# Mutating an antibody against a Nocardia DUF4351 protein

The target is a DUF4351 domain-containing protein from Nocardia asteroides.

Target sequence: MSEPEALVTTADRLRAEGELRGRAEGEARGEVRGVVKTLLNQLRLKFGVVPEDVVETVRVADPDDLNRWAGQILTADTIEETLR

Starting antibody Fv, with each chain numbered sequentially: VH: QVQLQQSDAELVKPGASVKISCKASGYSGTFILLHWAKQKPEQGLEWIGYISLFLGKTKYNEKFKGKATLTADKSSSTAYMQLNSLTSEDSAVYFCKRSAIEHWGQGTTLTVSS VL: DIQMTQSPASLSVSVGETVTITCRASENIGNDLAWYQQKQGKSPQLLVYAANKLKDGVPSRFSGSGSGTQYSLKINSLQSEDFGSYYCQHDEYPIITFGGGTRLEIK

The two are predicted to dock like this:
């Protein structure tokens, strides 16, 4: 971890780094949750009932998978095809 | 209609490792995600982690990192939990469960005894 | 991480009494809370999901309530088959957190 330029106590530095990291993680998590919510809503609108296993799978997926699936839903004929 | 069948009870010595299985049957979906939980005698439930058979993704409760390893065999719809460096604190019933709601395995009792 | 605090830890009551068990979350959990009953030697069985929705087949003497950070399971007119352990569960999809449990015993 890179050291800050200014002279501060070690406690001050660790506190500041923890707060910044926590806020950034919260914002990234919120963005992923938004994509998950949108994708699940689209699956429901297009295919009707979305099985619980599919809901859980979408909720744990990485952003790259989520982005790919969001595009695939436009042409997919099934939930399985969407999440391929 | 989904059933989760866990492996039989185990009696093992301290320091050993054990591998508990959980087979999902009666379900044809490809998106199986299984959670694991620990329950010590006369105590509450602790979440250990999950494994997605579809994504191959795992996540662990920090408390169990290094103690538990989750793996799966997609072709047989079976998840495995390996517990390492066993001590008497690991004596418990271990459950697998599917999703957040109601599909629990029958439990696997682990007894670690010298 | 969200903490779930369940109370009481145990309770001795008679058949016919009304019981309330509570779970308090360390932050707002948006009604993502379930209640389970567990008989000795058995797997937990779902009673209530989404804080206040009764699973089909569960007797109407069970009810769930609450919102935000505080949730309750109420059992009206206890029956002999209701004795056992009760757990609340929060699910952040995919993280699961259990309450500490409540043992409900015959007085």
């Amino acid at each position: 971890m890179s050291e800050p330029e200014a002279l501060v106590t070690t406690a001050d530095r660790l506190r500041a780094e923890g707060e910044l990291r926590g806020r950034a993680e919260g914002e990234a998590r919120g963005e992923v949750r938004g994509v998950v919510k949108t994708l699940l809503n689209q699956l429901r609108l297009k295919f009707g009932v979305v099985p619980e296993d599919v809901v859980e799978t979408v909720r744990v997926a990485d952003p790259d998978d989520l982005n790919r699936w969001a595009g695939q839903i436009l042409t997919a004929d099934t939930i399985e095809e969407t999440l391929r | 209609q989904v059933q989760l069948q866990q492996s039989d009870a185990e009696l093992v010595k301290p320091g050993a490792s054990v591998k508990i299985s959980c087979k999902a049957s009666g379900y044809s979906g490809t998106f199986i995600l299984l959670h694991w939980a620990k329950q010590k005698p006369e105590q509450g439930l602790e979440w250990i982690g999950y494994i997605s058979l579809f994504l191959g993704k795992t996540k662990y409760n920090e408390k169990f990192k290094g103690k538990a390893t989750l793996t799966a065999d997609k072709s047989s719809s079976t998840a495995y939990m390996q517990l390492n460096s066993l001590t008497s604190e690991d004596s418990a019933v271990y459950f697998c469960k599917r999703s957040a709601i109601e599909h629990w395995g029958q439990g696997t009792t682990l007894t670690v005894s010298s | 991480d969200i903490q779930m605090t369940q109370s009481p830890a145990s309770l001795s009551v008679s058949v016919g009494e009304t019981v309330t068990i509570t779970c308090r979350a360390s932050e707002n959990i948006g009604n993502d809370l379930a209640w389970y009953q567990q008989k000795q030697g058995k797997s937990p069985q779902l009673l209530v999901y989404a804080a206040n929705k009764l699973k089909d087949g569960v007797p109407s003497r069970f009810s769930g309530s609450g919102s935000g950070t505080q949730y309750s399971l109420k059992i009206n007119s206890l029956q002999s088959e209701d004795f056992g352990s009760y757990y609340c569960q929060h699910d952040e999809y995919p993280i699961i957190t259990f309450g500490g449990g409540t043992r409900l015993e015959i007085k």

All structures and binding effects here are predicted by computation, and none has been measured.

## 1. Four mutations across both chains

If we introduce heavy-chain Phe31Ser + Tyr50Val + Arg98His and light-chain Pro94Met, does predicted binding go down?

Result: Yes, it drops sharply. In the starting design, heavy-chain Phe31 rests against target Asp53, Val54, Thr57, Glu80 and Leu83, Tyr50 meets target Val60, and Arg98 forms a salt bridge with target Asp53. Light-chain Pro94 only grazes target Val60. The mutant has no reliable pose. Losing aromatic packing and a charge pair together is a plausible cause, though no single mutation can be blamed.

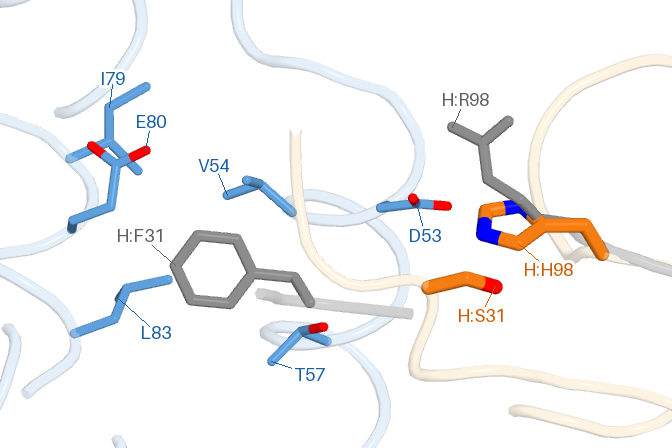
Heavy-chain Phe31Ser + Arg98His laid onto the earlier pose near target Asp53, Thr57 and Leu83, with old side chains gray, new ones orange and target residues blue. In every panel, a dashed line is a polar contact in that particular model; a bond that most other predictions lack is treated as absent in the text.

## 2. An acid in CDR-H1

Is heavy-chain Leu33Asp predicted to be affinity-enhancing, affinity-reducing or neutral?

Result: Strongly affinity-reducing. Heavy-chain Leu33 lies against target Glu56 and Val60, whereas the mutant cannot be placed with confidence. Aspartate probably suits neither neighbor, repelling the glutamate and offering the valine little nonpolar surface.

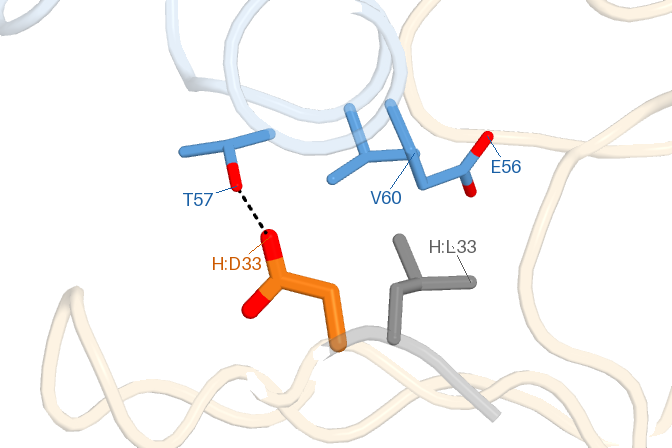
Heavy-chain Leu33Asp with target Glu56, Thr57 and Val60.

## 3. Replacing a CDR-H1 glycine

Is heavy-chain Gly29Leu a poorer predicted binder than the running best?

Result: No, it is a better one, and becomes the running best. Neither residue holds a steady contact with the target, but the pose shifts. Leucine may restrict a flexible loop, though the contacts do not explain the gain.

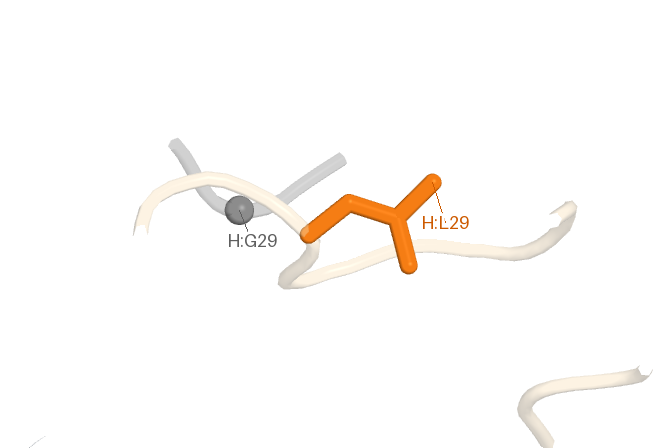
Heavy-chain Gly29Leu, with the old binder laid onto the new pose.

## 4. Two mutations in each chain

Does modelled binding fall with heavy-chain Ile32Asn + Leu33Tyr and light-chain Glu27Trp + Glu92Tyr?

Result: Yes, steeply, and no dependable pose remains. Before mutation, the light-chain glutamates have no lasting target contact and heavy-chain Ile32 just brushes target Asp53. Only heavy-chain Leu33 is firmly engaged, so tyrosine crowding target Glu56 and Val60 is a reasonable but unproven suspect.

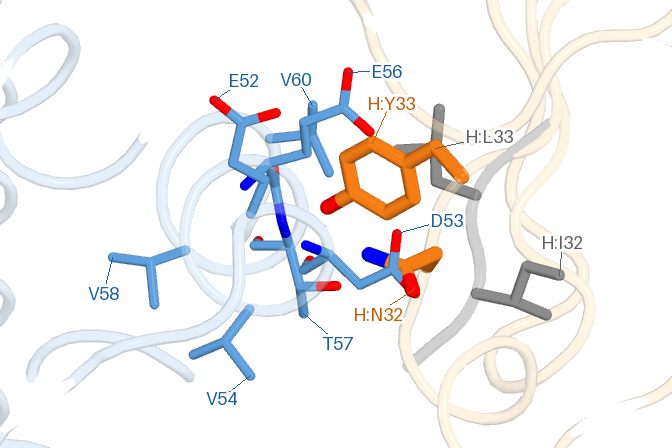
Heavy-chain Leu33Tyr + Ile32Asn laid onto the earlier pose near target Asp53, Glu56 and Val60.

## 5. An aromatic in CDR-L1

How should we classify light-chain Ile29Tyr: expected to enhance affinity, reduce it or leave it alone?

Result: Neutral, so the running best stays. Neither side chain steadily touches the target. The pose shifts, letting light-chain Asp32 pair with target Arg59 and light-chain Tyr93 lean on target Arg33, but these additions bring no clear benefit.

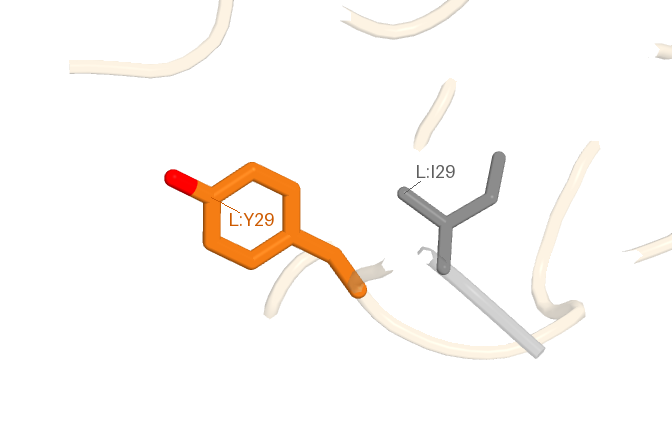
Light-chain Ile29Tyr, with the old binder laid onto the new pose.

## 6. Changes in three loops

Is heavy-chain Leu55Ile + Lys57Thr + Ile101Val with light-chain Asp32Tyr predicted to bind more poorly than the running best?

Result: Yes, much more poorly. Heavy-chain Lys57 hydrogen-bonds to the target Val60 backbone and forms a salt bridge with target Asp62. Short, uncharged threonine does neither. Heavy-chain Ile55 keeps the leucine's contacts with target Ala61 and Trp69 but loses Thr57.

In the shifted pose, heavy-chain Val101 meets target Leu7 and light-chain Tyr32 skims target Arg13. These apparently cannot make up for the losses in CDR-H2.

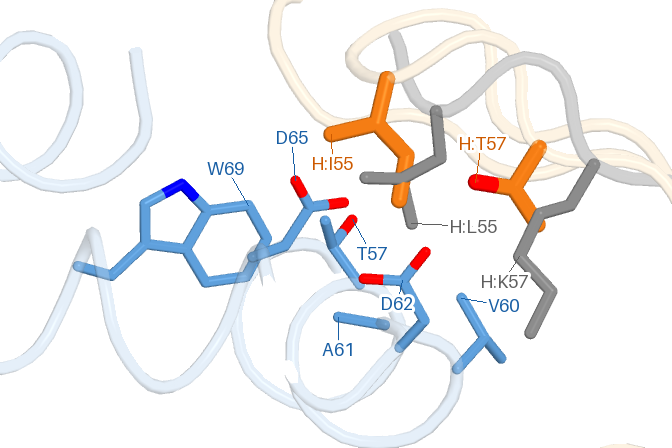
Heavy-chain Leu55Ile + Lys57Thr with target Thr57, Val60, Ala61, Asp62 and Trp69.

## 7. A hydroxyl in CDR-H3

If we make heavy-chain Ala100Ser, does computed binding go down?

Result: No, it holds steady, and the alanine stays. It makes only glancing contact with target Glu52, while serine hydrogen-bonds to that residue as the pose shifts. The new bond may merely replace one with water.

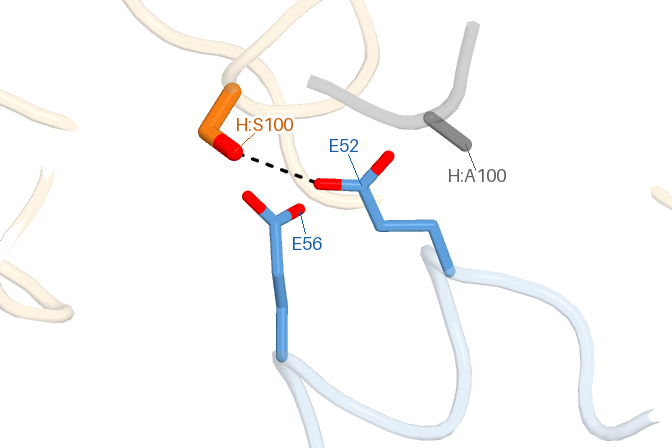
Heavy-chain Ala100Ser with target Glu52 and Glu56, the old binder laid onto the new pose.

## 8. Rewriting CDR-H1

Is heavy-chain Tyr27Asp + Phe31Leu + Ile32Ser + Leu33Ile expected to enhance affinity, reduce it or be neutral?

Result: Strongly affinity-reducing, with no trustworthy pose. In the running best, heavy-chain Tyr27 and Ile32 have little or no target contact. Heavy-chain Phe31, however, spans target Asp53, Val54, Ile79, Glu80 and Leu83, and Leu33 covers target Glu56 and Val60. Leucine may be a poor substitute for that broad ring, or the combined changes may distort the loop.

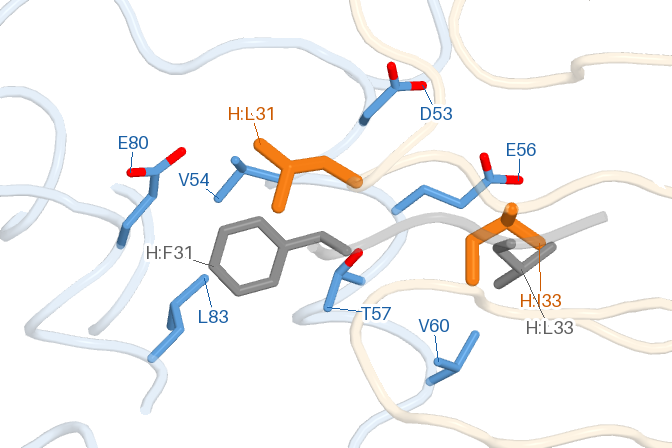
Heavy-chain Phe31Leu + Leu33Ile with target Asp53, Val54, Glu56, Val60 and Leu83.

## 9. Changes in four loops

Compared with the running best, is heavy-chain Leu33Ile + Leu55Val + Ser99Gly with light-chain Ala50Phe a poorer predicted binder?

Result: Yes, far poorer. Heavy-chain Leu55 reaches target Thr57, Ala61 and Trp69, and the shorter valine holds none of them. Heavy-chain Gly99 gives up the serine's hydrogen bond to target Glu56, and heavy-chain Phe54 leaves target Thr57 as the pose moves.

Heavy-chain Ile33 keeps the leucine's contacts and adds target Thr57, while light-chain position 50 stays out of contact. The damage therefore seems likelier to come from heavy-chain positions 55 and 99.

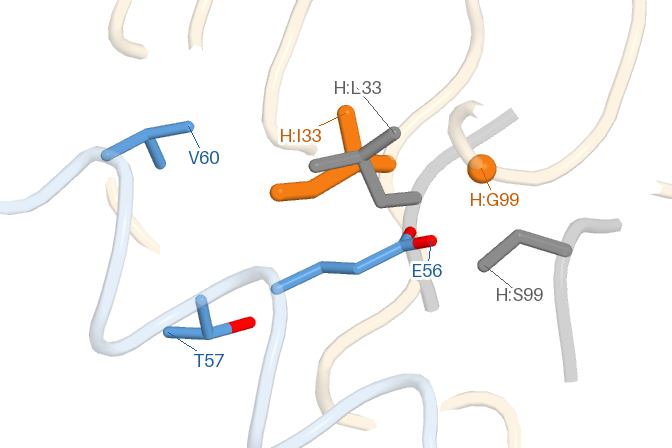
Heavy-chain Leu33Ile + Ser99Gly with target Glu56, Thr57 and Val60.

## 10. CDR-H1 and CDR-L3 together

Does predicted binding drop with heavy-chain Leu33Val and light-chain Glu92Leu + Tyr93Gly?

Result: No, it stays about level, and the running best is unchanged. Heavy-chain Val33 keeps target Glu56 but loses Val60. Light-chain Leu92 gains packing against target Arg33, and Gly93 trades tyrosine's packing against target Glu56 and Arg59 for a backbone hydrogen bond to Arg59.

The shifted pose adds salt bridges from light-chain Glu27 to target Arg29 and heavy-chain Lys57 to target Asp65, but loosens CDR-H2's hold on target Thr57, Val60 and Ala61. Gains and losses appear to cancel.

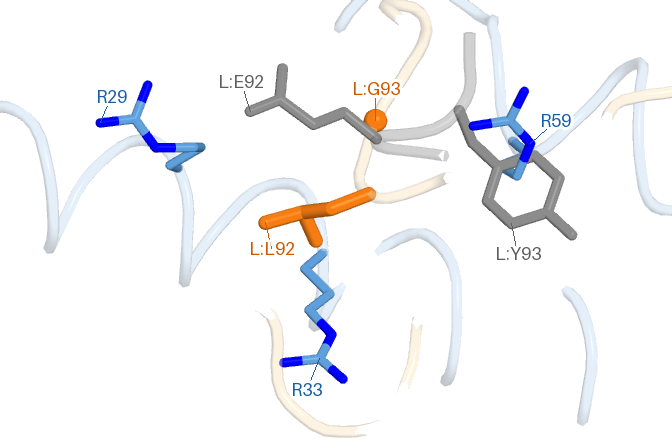
Light-chain Tyr93Gly + Glu92Leu with target Arg29, Arg33 and Arg59, the old binder laid onto the new pose.

## 11. Aromatics and acids

How does heavy-chain Phe31Tyr with light-chain Asp32Glu + Glu92Phe + Tyr93Asp classify in predicted affinity: enhancing, reducing or neutral?

Result: Affinity-enhancing, and all four mutations carry forward. Light-chain positions 32 and 92 previously have no steady target contact. Now the longer Glu32 forms salt bridges with target Arg33 and Arg59, and Phe92 lies against Arg33. Light-chain Asp93 gives up packing against target Glu56 and Arg59 to pair with target Arg29, as light-chain Glu27 also does in the shifted pose.

Heavy-chain Tyr31 keeps target Asp53, Val54 and Leu83 but loses Ile79 and Glu80. Acids and an aromatic ring suit the target's arginines, which may explain the gain, but no mutation is tested alone.

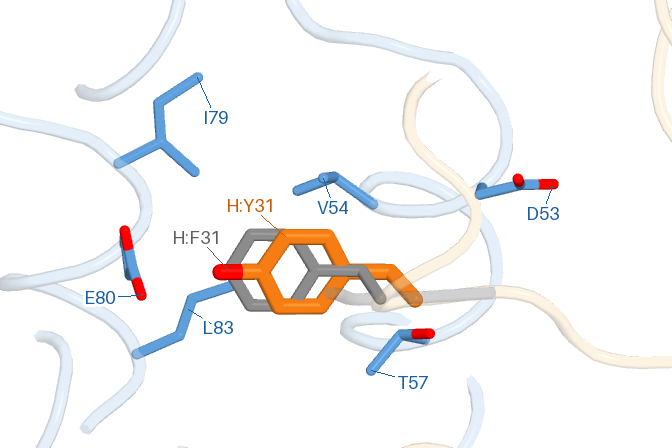
Heavy-chain Phe31Tyr with target Asp53, Val54, Thr57 and Leu83.

## 12. CDR-H1 and CDR-H2 together

Is heavy-chain Leu33Val + Leu53Phe + Phe54Tyr expected to be a poorer binder than the running best?

Result: No, it is a better binder, and takes over as the running best. Heavy-chain Tyr54 preserves the ring's packing against target Thr57 and Leu83 and adds a hydrogen bond to the Leu83 backbone. Heavy-chain Val33 retains target Glu56 but not Val60, and position 53 has no steady contact either way. The hydroxyl is an attractive explanation, although the other mutations and a shift in pose may contribute.

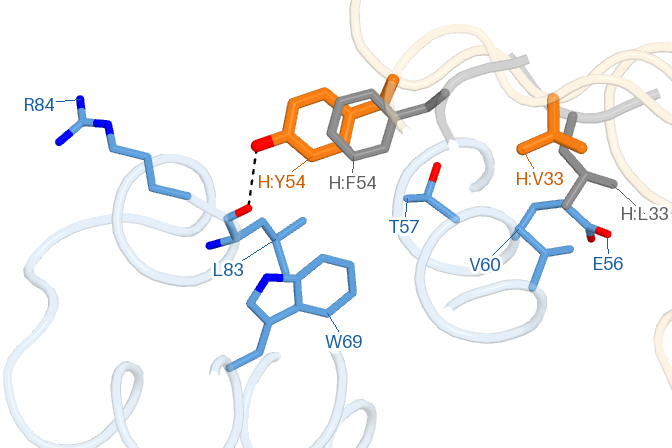
Heavy-chain Phe54Tyr + Leu33Val with target Glu56, Thr57, Val60 and Leu83.

## 13. The CDR-H3 hydroxyl in a new background

If we introduce heavy-chain Ala100Ser now, does modelled binding go down?

Result: No, it holds steady again, so alanine remains. Here its backbone already hydrogen-bonds to target Glu56. Serine bonds to the same residue and seems to add little.

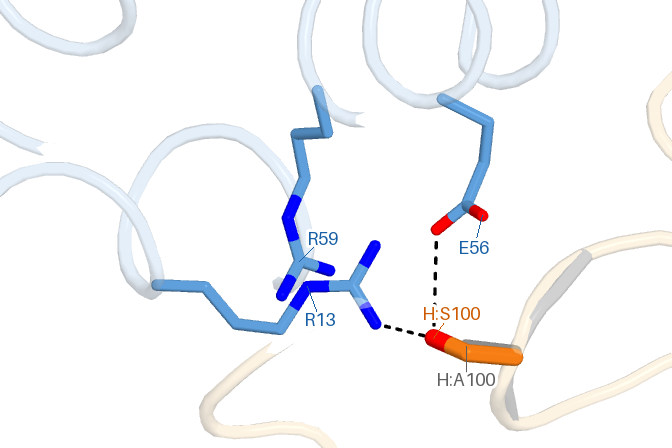
Heavy-chain Ala100Ser with target Arg13, Glu56 and Arg59, the old binder laid onto the new pose.

## 14. A histidine in CDR-L3

Is light-chain Asp91His computed to be affinity-enhancing, affinity-reducing or neutral?

Result: Neutral, and it is not kept. Light-chain Asp91 hydrogen-bonds to target Arg59 through its backbone, and histidine also bonds to Arg59. The negative charge appears dispensable here.

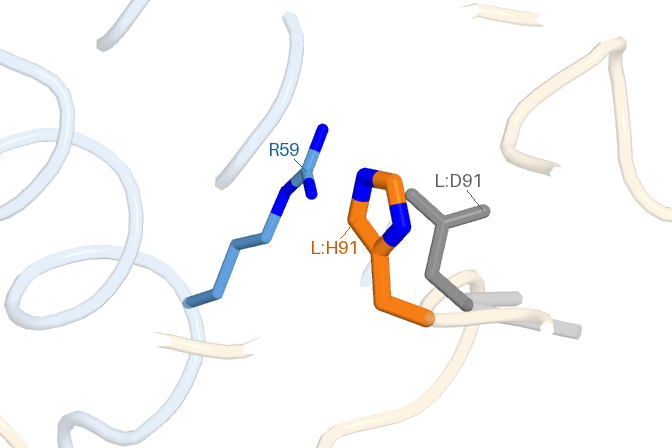
Light-chain Asp91His with target Arg59.

## 15. A polar swap in CDR-H1

Is heavy-chain Ser28Asn a poorer predicted binder than the running best?

Result: No, it is about equivalent, and serine stays. Both small polar residues only graze target Asp53, so there is probably little to gain or lose.

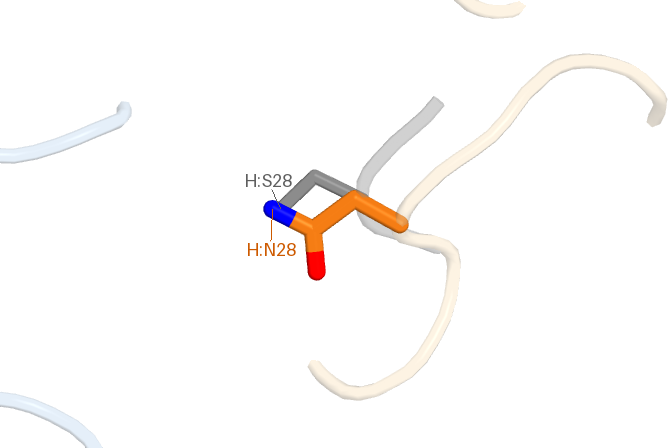
Close-up of heavy-chain Ser28Asn.

## 16. CDR-H2 and CDR-L3 together

Does expected binding fall with heavy-chain Tyr50Arg + Ser52Thr and light-chain Asp93Leu + Pro94Thr?

Result: Yes, by a wide margin. Heavy-chain Arg50 and light-chain Thr94 still meet target Val60, and heavy-chain position 52 still brushes it. Light-chain Asp93, by now only skimming target Arg59, becomes a leucine resting against target Arg29 and Arg33.

The pose shifts, however. Heavy-chain Tyr54 loses target Thr57, and heavy-chain Leu55 loses Thr57 and Val60. New salt bridges to target Asp65 and Arg59 apparently do not compensate. More polar neighbors may suit target Val60 poorly, though the cause is not isolated.

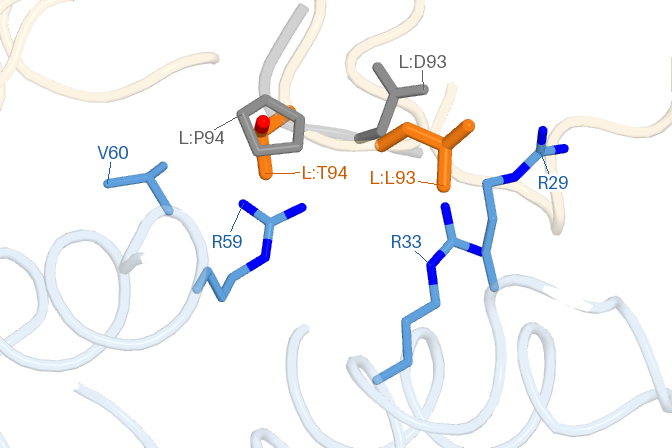
Light-chain Asp93Leu + Pro94Thr with target Arg29, Arg33, Arg59 and Val60, the old binder laid onto the new pose.

## 17. Three aromatics and a lysine

Is heavy-chain Val33Trp + His35Tyr + His103Lys with light-chain Asn28Tyr predicted to enhance affinity, reduce it or be neutral?

Result: Strongly affinity-reducing, and the pose becomes uncertain. In the running best, heavy-chain Val33 sits against target Glu56 and heavy-chain His35 hydrogen-bonds to it. The other mutated positions make no steady target contact. Larger rings plausibly crowd the glutamate and break that bond.

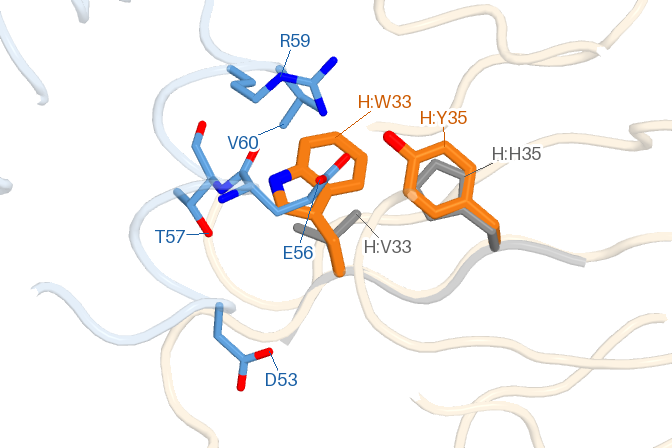
Heavy-chain Val33Trp + His35Tyr laid onto the earlier pose near target Glu56, Thr57 and Val60.

## 18. An isomer swap in CDR-H1

Is heavy-chain Ile32Leu modelled as a poorer binder than the running best?

Result: No, it is an equivalent binder, and is not carried forward. Either side chain barely reaches target Asp53. Light-chain Asp93 gains a backbone hydrogen bond to target Arg59, without a clear effect.

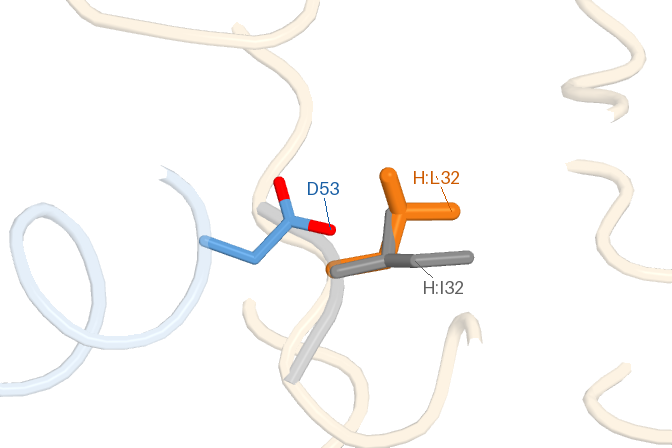
Heavy-chain Ile32Leu with target Asp53.

## The final design

Mutant 12 is the best overall, with a confidently modelled interface and far better predicted binding than the start. It carries heavy-chain Gly29Leu + Phe31Tyr + Leu33Val + Leu53Phe + Phe54Tyr and light-chain Asp32Glu + Glu92Phe + Tyr93Asp.

Final sequence: VH: QVQLQQSDAELVKPGASVKISCKASGYSLTYIVLHWAKQKPEQGLEWIGYISFYLGKTKYNEKFKGKATLTADKSSSTAYMQLNSLTSEDSAVYFCKRSAIEHWGQGTTLTVSS VL: DIQMTQSPASLSVSVGETVTITCRASENIGNELAWYQQKQGKSPQLLVYAANKLKDGVPSRFSGSGSGTQYSLKINSLQSEDFGSYYCQHDFDPIITFGGGTRLEIK

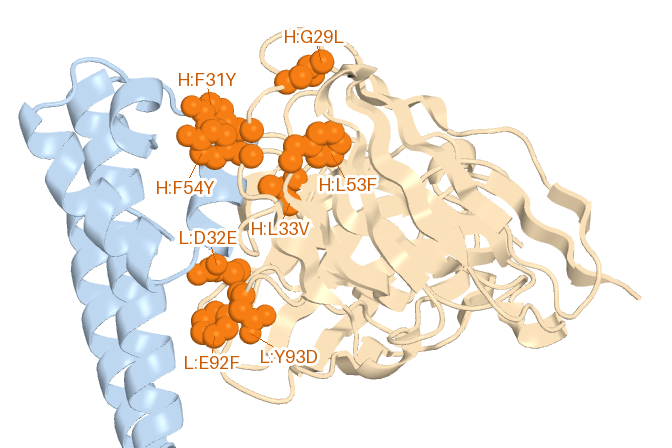
The final complex, with the target pale blue, the binder pale orange and side chains that differ from the start as orange spheres.

## What this target wants from a binder

The predictions favor heavy-chain packing along the target helix from Asp53 to Val60 and onto nearby Trp69 and Leu83. That means aromatics at heavy-chain positions 31, 50 and 54, a leucine at 55 and a compact nonpolar residue at 33. Heavy-chain Leu29 also helps, apparently indirectly.

They also favor matching the charges around this patch. Heavy-chain Arg98 and Lys57 pair with target Asp53 and Asp62, and heavy-chain His35 hydrogen-bonds to target Glu56. Light-chain Glu32 and Phe92 offer target Arg33 an acid and a ring, while light-chain Pro94 helps cover target Val60.

The clearest thing to avoid is an acid at heavy-chain position 33. Bulky rings there, smaller residues at heavy-chain 31, and replacing heavy-chain Tyr50, Leu55, Lys57 or Arg98 also look unfavorable, though only as parts of combined mutants. An extra hydrogen bond or salt bridge does not by itself guarantee better predicted binding.